User: The target is 6-carboxy-5,6,7,8-tetrahydropterin synthase from Macrococcus canis.

Target sequence: MSLDQIQNKTSAYYRQAIDIEVDFQFKTSNRIFFPGNHYKDLVDHSYSFTLTVTSNVDEYGLGIDFFEIRRLYNEHIAPTVNAPIINEVLPHINTTVENLCYFLWQSFDKVLPETVSIQSIVLSENDTHRAILKREYLNNGGLL

Starting minibinder: GETQLESFMRMFKGKTVEEAEAKAERMFEAARANPFGQKQSYQYYLNVLNAARAERGKPPVED

The predicted pose of the binder on its target:
């Protein structure tokens, strides 16, 4: 079966949704608050995260442009999360890995086209600790 | 031990009590102004702000 036959025979089937993952990194310092007036300070700490979006595959076998997603991040989100001390730009939240995951979701939701659906964000604080926010955890898109 | 004001000055790079007061005030006001601001965050900045104000002979600010 040639490539042309596969594309012709399955173009409607291959136009189904597919999940696309894009990896990012940022570095910042922050203070994380715990009960009992305890703190954890992360100084010049590197975070990594994976954004998963659902996209339709076009007739060329292409989903959303990975480079466009990265450009939107670099332009609109990276300056905030790469702040020297992220608490100074996000004073309203305790900068836990969970709350930062939520912030990243909201940030991407503001900049991604409406035709792109965010499926999940996995934010790693380090090699052993990560938070996962999934679309199914959100109630009617009431992400604040 | 390190006081809460001294700890803030070290982490948030406030070189003087005046600078620390200004930083804490900006962070407190920004956090309070957000309707979804977390109490732990803005209460912390308010506490630092008032510690700095006390060192400078100023009355405390209230939430």

All structures here are predictions, and each verdict on binding is computed from them rather than measured.

What do the binder mutations A31N and Y44L do together?

Model: They are predicted to destabilize the complex severely. In the starting template, A31 in helix 2 rests against target P91 and H92, while Y44 in helix 3 hydrogen-bonds to target R31 and touches F33. Leucine cannot make that bond, and asparagine may crowd the alanine's site, but the variant has no reliable placement and neither mutation can be singled out.

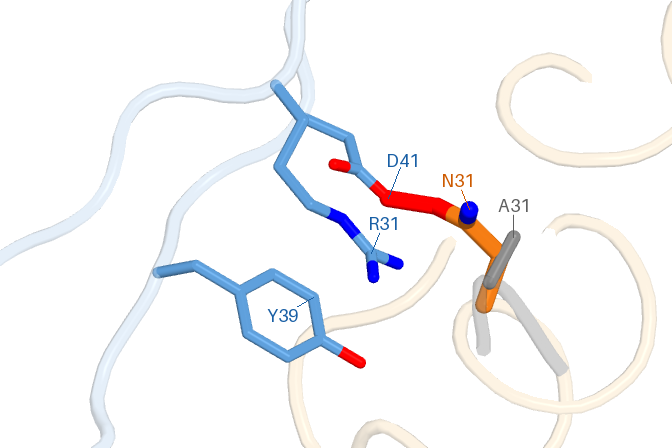
A31N, with the old binder laid onto the new pose, the old side chain gray, the new one orange and target R31, Y39 and D41 blue. Each close-up shows one of several predicted models, with close polar atoms joined by dashes; the discussion ignores those that don't recur across predictions.

User: What about F8V in helix 1?

Model: Predicted binding is much weaker. Binder F8 only grazes target R31, so direct contacts hardly explain why the pose becomes uncertain. The large ring may support the binder's own fold.

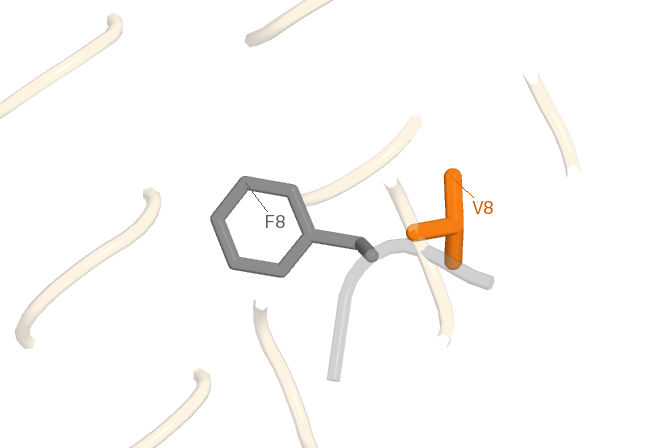
F8V, with the old binder laid onto the new pose and no target residue close enough to draw.

User: And G37M, in the loop before helix 3?

Model: It is predicted to be strongly deleterious. G37 brushes target H92, whereas methionine finds no lasting contact. Packing against target P91 and H92 shifts from binder A31 to A30, and binder R10 loses its salt bridge to target D41. The loop may need glycine's backbone freedom.

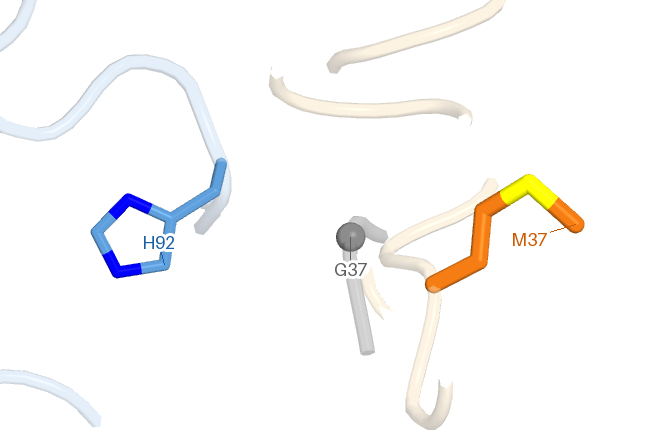
G37M beside target H92.

User: How does K23R with Y45F fare?

Model: The pair is expected to reduce affinity sharply. K23 in helix 2 forms a salt bridge with target E88, and Y45 in helix 3 leans on target P91. Although the charge and the ring are both conserved, the variant cannot be placed confidently. The contacts do not reveal why, or which mutation is responsible.

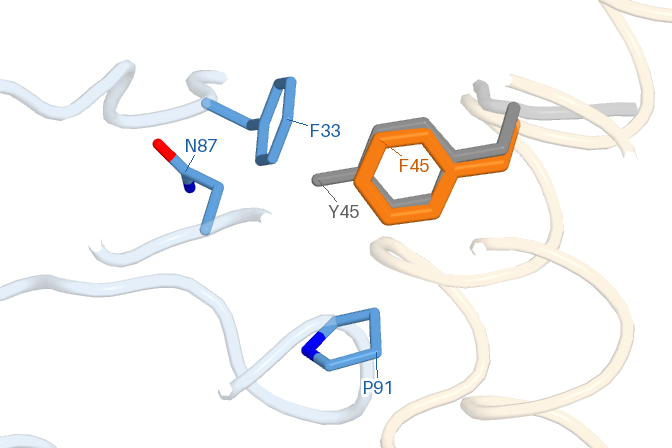
Y45F with target F33, N87 and P91.

User: What does F36I do in the loop?

Model: It is predicted to be neutral, so the template keeps F36. Isoleucine packs against target H92, which phenylalanine only skims, and binder Y45 gains contact with target F33. Added contacts alone do not guarantee a better design.

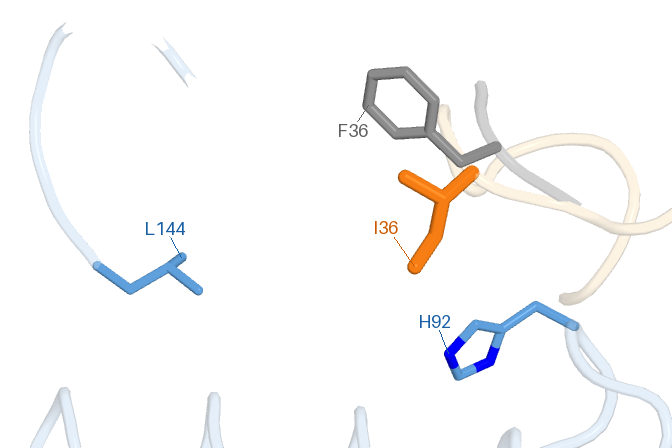
F36I with target H92 and L144.

User: What happens with Y44H?

Model: Predicted binding is stronger, and this variant becomes the template. Histidine retains the hydrogen bond to target R31 and the contact with F33, and also packs against R31 and Y39. Binder S41 and Y45 now reach target F33, and binder S7 gains a backbone hydrogen bond with target R31, though R10's salt bridge to target D41 goes. The smaller polar ring may let helix 3 settle closer.

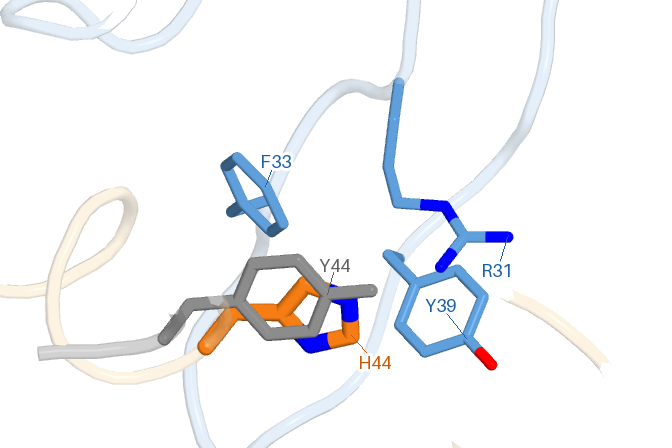
Y44H with target R31, F33 and Y39.

User: How about Q4F in helix 1?

Model: A large loss of affinity is expected. Q4 makes only glancing contact with target N37 and Y39, yet the variant has no dependable pose. A bulky nonpolar ring may suit this edge poorly, though such slight contacts explain little.

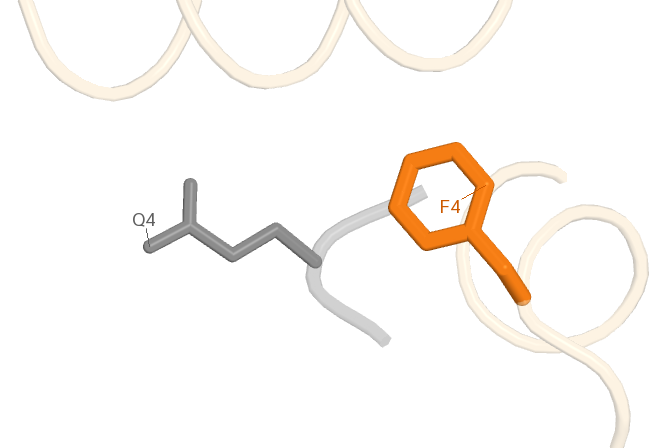
Q4F, with the old binder overlaid on the new pose and no target residue within drawing range.

User: What if S7I and A31H are combined?

Model: Together they are predicted to be highly deleterious, leaving the binder's placement uncertain. S7 in helix 1 hydrogen-bonds to target R31 and Y39, and isoleucine lacks its hydroxyl. Histidine adds bulk where A31 meets target P91 and H92. Either change could be responsible.

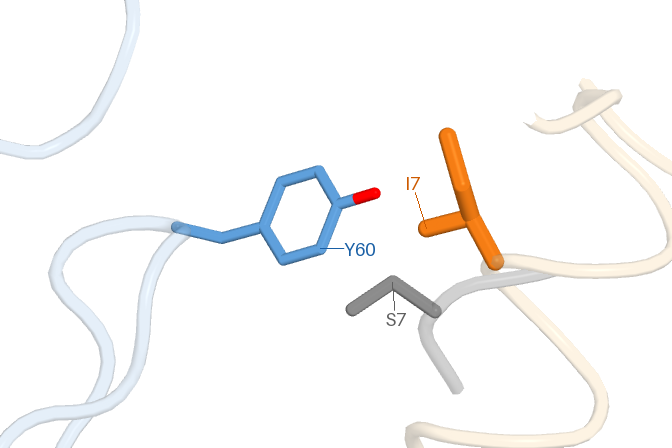
S7I, with the old binder overlaid on the new pose and target Y60 drawn.

User: And Q40A with S41P, early in helix 3?

Model: This pair is predicted to stabilize the complex, and both mutations join the template. Q40 only grazes target F33 and N94, while A40 packs against F33. P41 keeps serine's contact with target F33 and adds I93 and N94. Binder A30 also replaces A31 against target P91. Proline often suits a helix's first turn, and compact nonpolar residues plausibly fit this patch, but the credit cannot be divided.

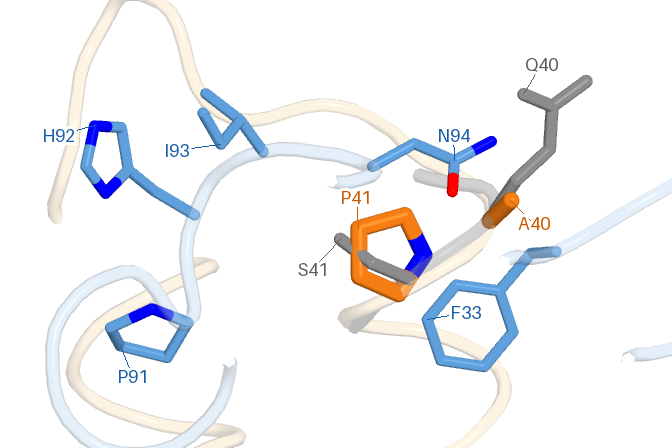
S41P and Q40A with target F33, P91, H92, I93 and N94.

User: What is the effect of Y45I?

Model: It is expected to reduce affinity greatly. Y45 spans target F33 and P91, but isoleucine reaches only F33. In the binder's loop, N34 loses target H92, and Q38 loses both its backbone hydrogen bond with H92 and its packing against target I93. New hydrogen bonds from binder Q4 and R26 to the target backbone apparently cannot compensate. Tyrosine may help hold the loop in position.

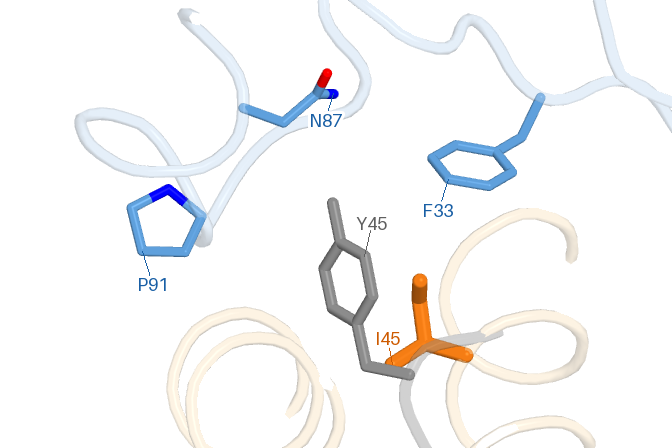
Y45I with target F33, N87 and P91.

User: What about Y42L, also in helix 3?

Model: It is predicted to be beneficial and is carried into the template. Neither residue touches the target consistently, so the contacts offer no explanation. Leucine might improve the helix or the binder's internal packing.

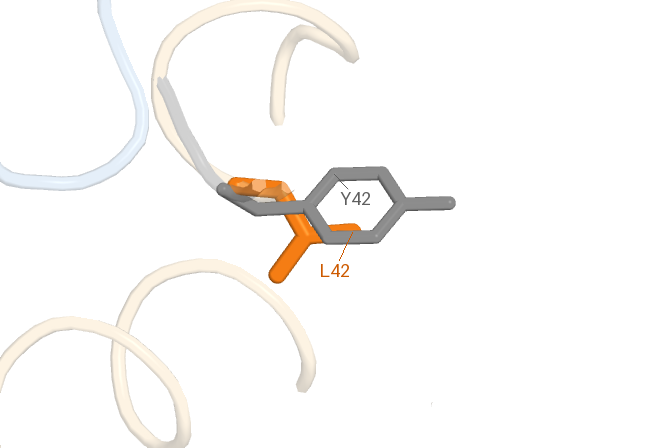
Y42L, with no target residue near enough to show.

User: How does A40T compare?

Model: Predicted binding is essentially unchanged, and A40 stays. Both side chains rest on target F33, suggesting room for a slightly larger residue. Binder R10 regains its salt bridge with target D41 without evident benefit.

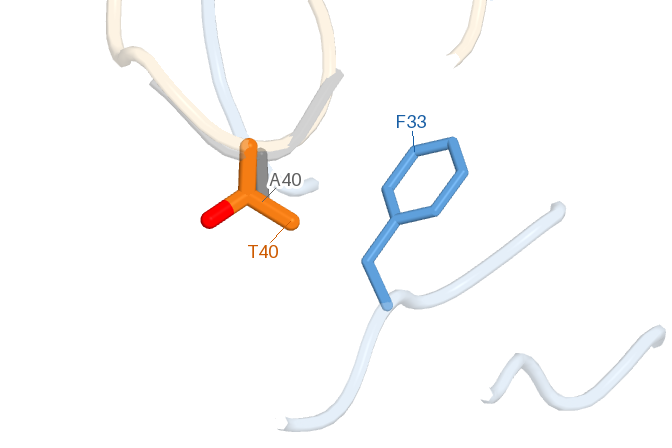
A40T beside target F33.

User: What does A31P do?

Model: It is predicted to destabilize the complex markedly. A31 sits against target H92, while the proline variant has no trustworthy pose. Proline lacks the backbone NH needed for helical hydrogen bonding, so it may distort helix 2. Along with the paired A31N and A31H variants, this is consistent with a need for a small, helix-friendly residue.

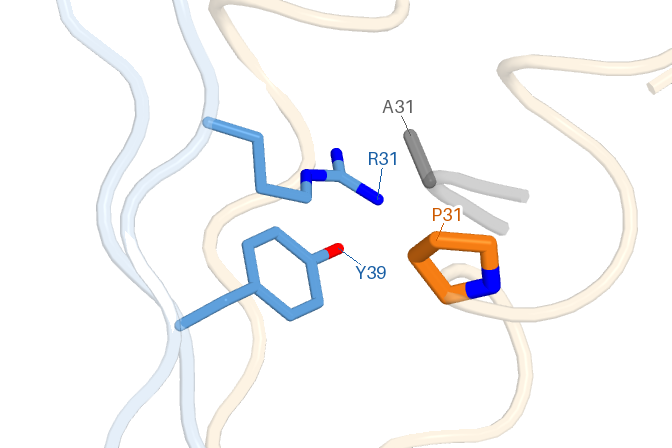
A31P, with the old binder laid onto the new pose and target R31 and Y39 drawn.

User: And M11K in helix 1?

Model: Predicted binding is far weaker. M11 lies across target S29, N30, R31 and D41. Lysine hydrogen-bonds to the backbone of target N30 and L42 but gives up S29. Binder Q4 and S7 also stop packing against target Y39, and S7 loses its backbone bond with R31. Placing a positive charge beside target R31 probably costs more than the new bonds return.

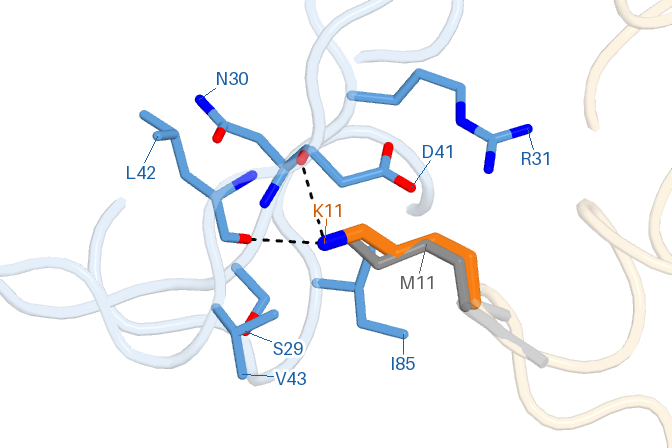
M11K with target S29, N30, R31, D41, L42, V43 and I85.

User: What happens with S7E plus F12Y?

Model: The combination is predicted to be strongly deleterious. E7 keeps serine's contacts with target Y39 but loses the hydrogen bonds to R31. Further along helix 1, F12 touches target R31, I85, N87 and E88, whereas Y12 retains only I85 and E88. Both positions let go of R31, which may explain the result, although their effects are not separated.

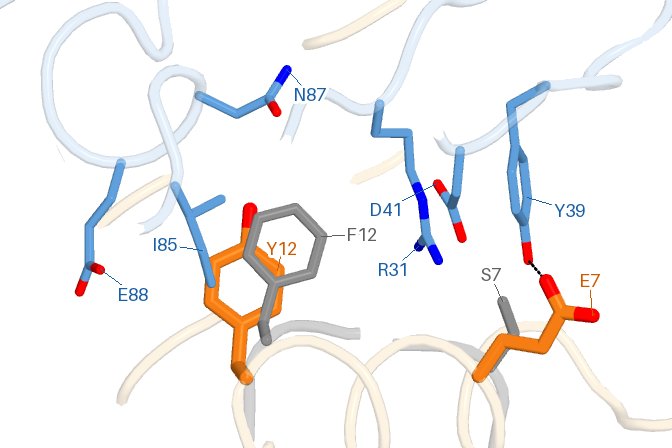
F12Y and S7E with target R31, Y39, D41, I85, N87 and E88.

User: How does S7F fare alone?

Model: Affinity is expected to fall steeply, and no convincing pose emerges. Phenylalanine cannot reproduce serine's side-chain hydrogen bonds to target R31 and Y39. As the paired S7I and S7E variants also suggest, this site seems to need a small polar residue.

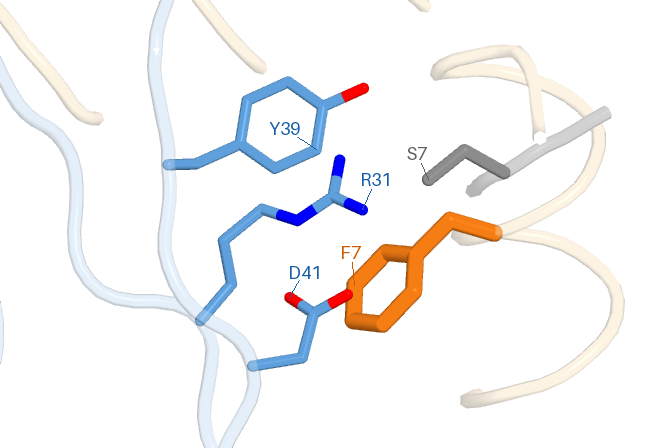
S7F with target R31, Y39 and D41.

User: What about S7E with M11R?

Model: These are predicted to destabilize the complex substantially. E7 again holds target Y39 and loses R31. R11 forms a salt bridge with target D41, but abandons methionine's packing against S29, N30 and R31 and brings positive charge close to R31. Binder H44 also stops packing against that arginine, and binder Q4 against target Y39. Repulsion and lost contacts probably outweigh the salt bridge, with each mutation's share unknown.

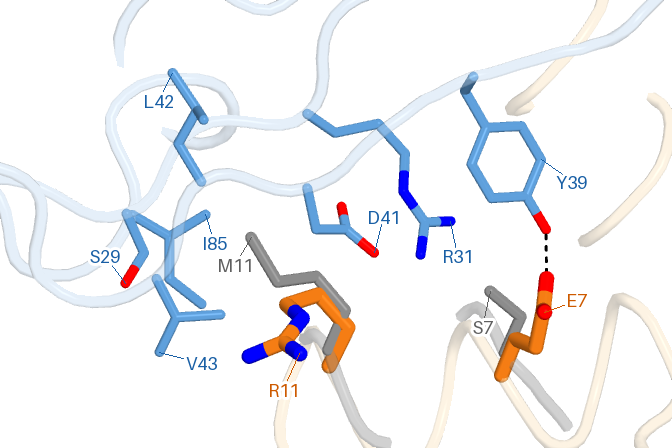
M11R and S7E with target S29, R31, Y39, D41, L42, V43 and I85.

User: Which design is best overall, and what does this target want from a binder?

Model: The best carries Q40A, S41P, Y42L and Y44H. Its interface is modelled confidently, and its predicted binding is far stronger than that of the starting design.

Final sequence: GETQLESFMRMFKGKTVEEAEAKAERMFEAARANPFGQKAPLQHYLNVLNAARAERGKPPVED

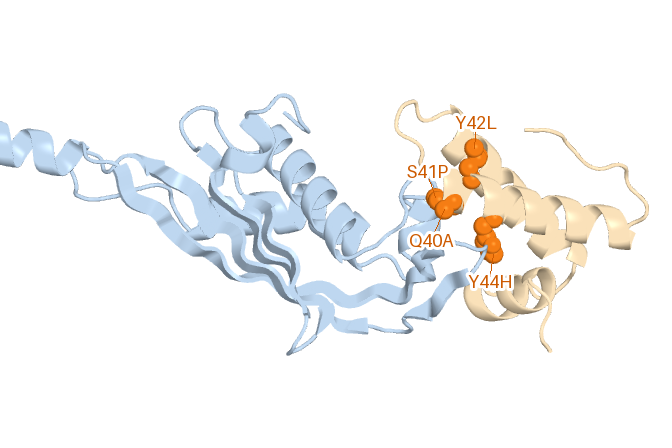
The final complex, with the target pale blue, the binder pale orange and side chains that differ from the start as orange spheres.

The predictions favor surrounding target R31 with uncharged binder side chains: a small hydrogen-bonding serine at 7, nonpolar methionine and phenylalanine at 11 and 12, and histidine at 44. Against target F33, they favor compact residues such as the A40 and P41 pair, plus Y45, which also reaches target P91.

The target's loop from P91 to N94 is met by binder A30, A31, N34 and Q38, while binder K23 pairs with target E88. Outside the main contacts, the predictions prefer binder Q4, F8, G37 and L42, and tolerate isoleucine at 36 and threonine at 40. They argue against bulk at 7, positive charge at 11, proline at 31 and loss of the tyrosine at 45, even when the change brings a new hydrogen bond or salt bridge.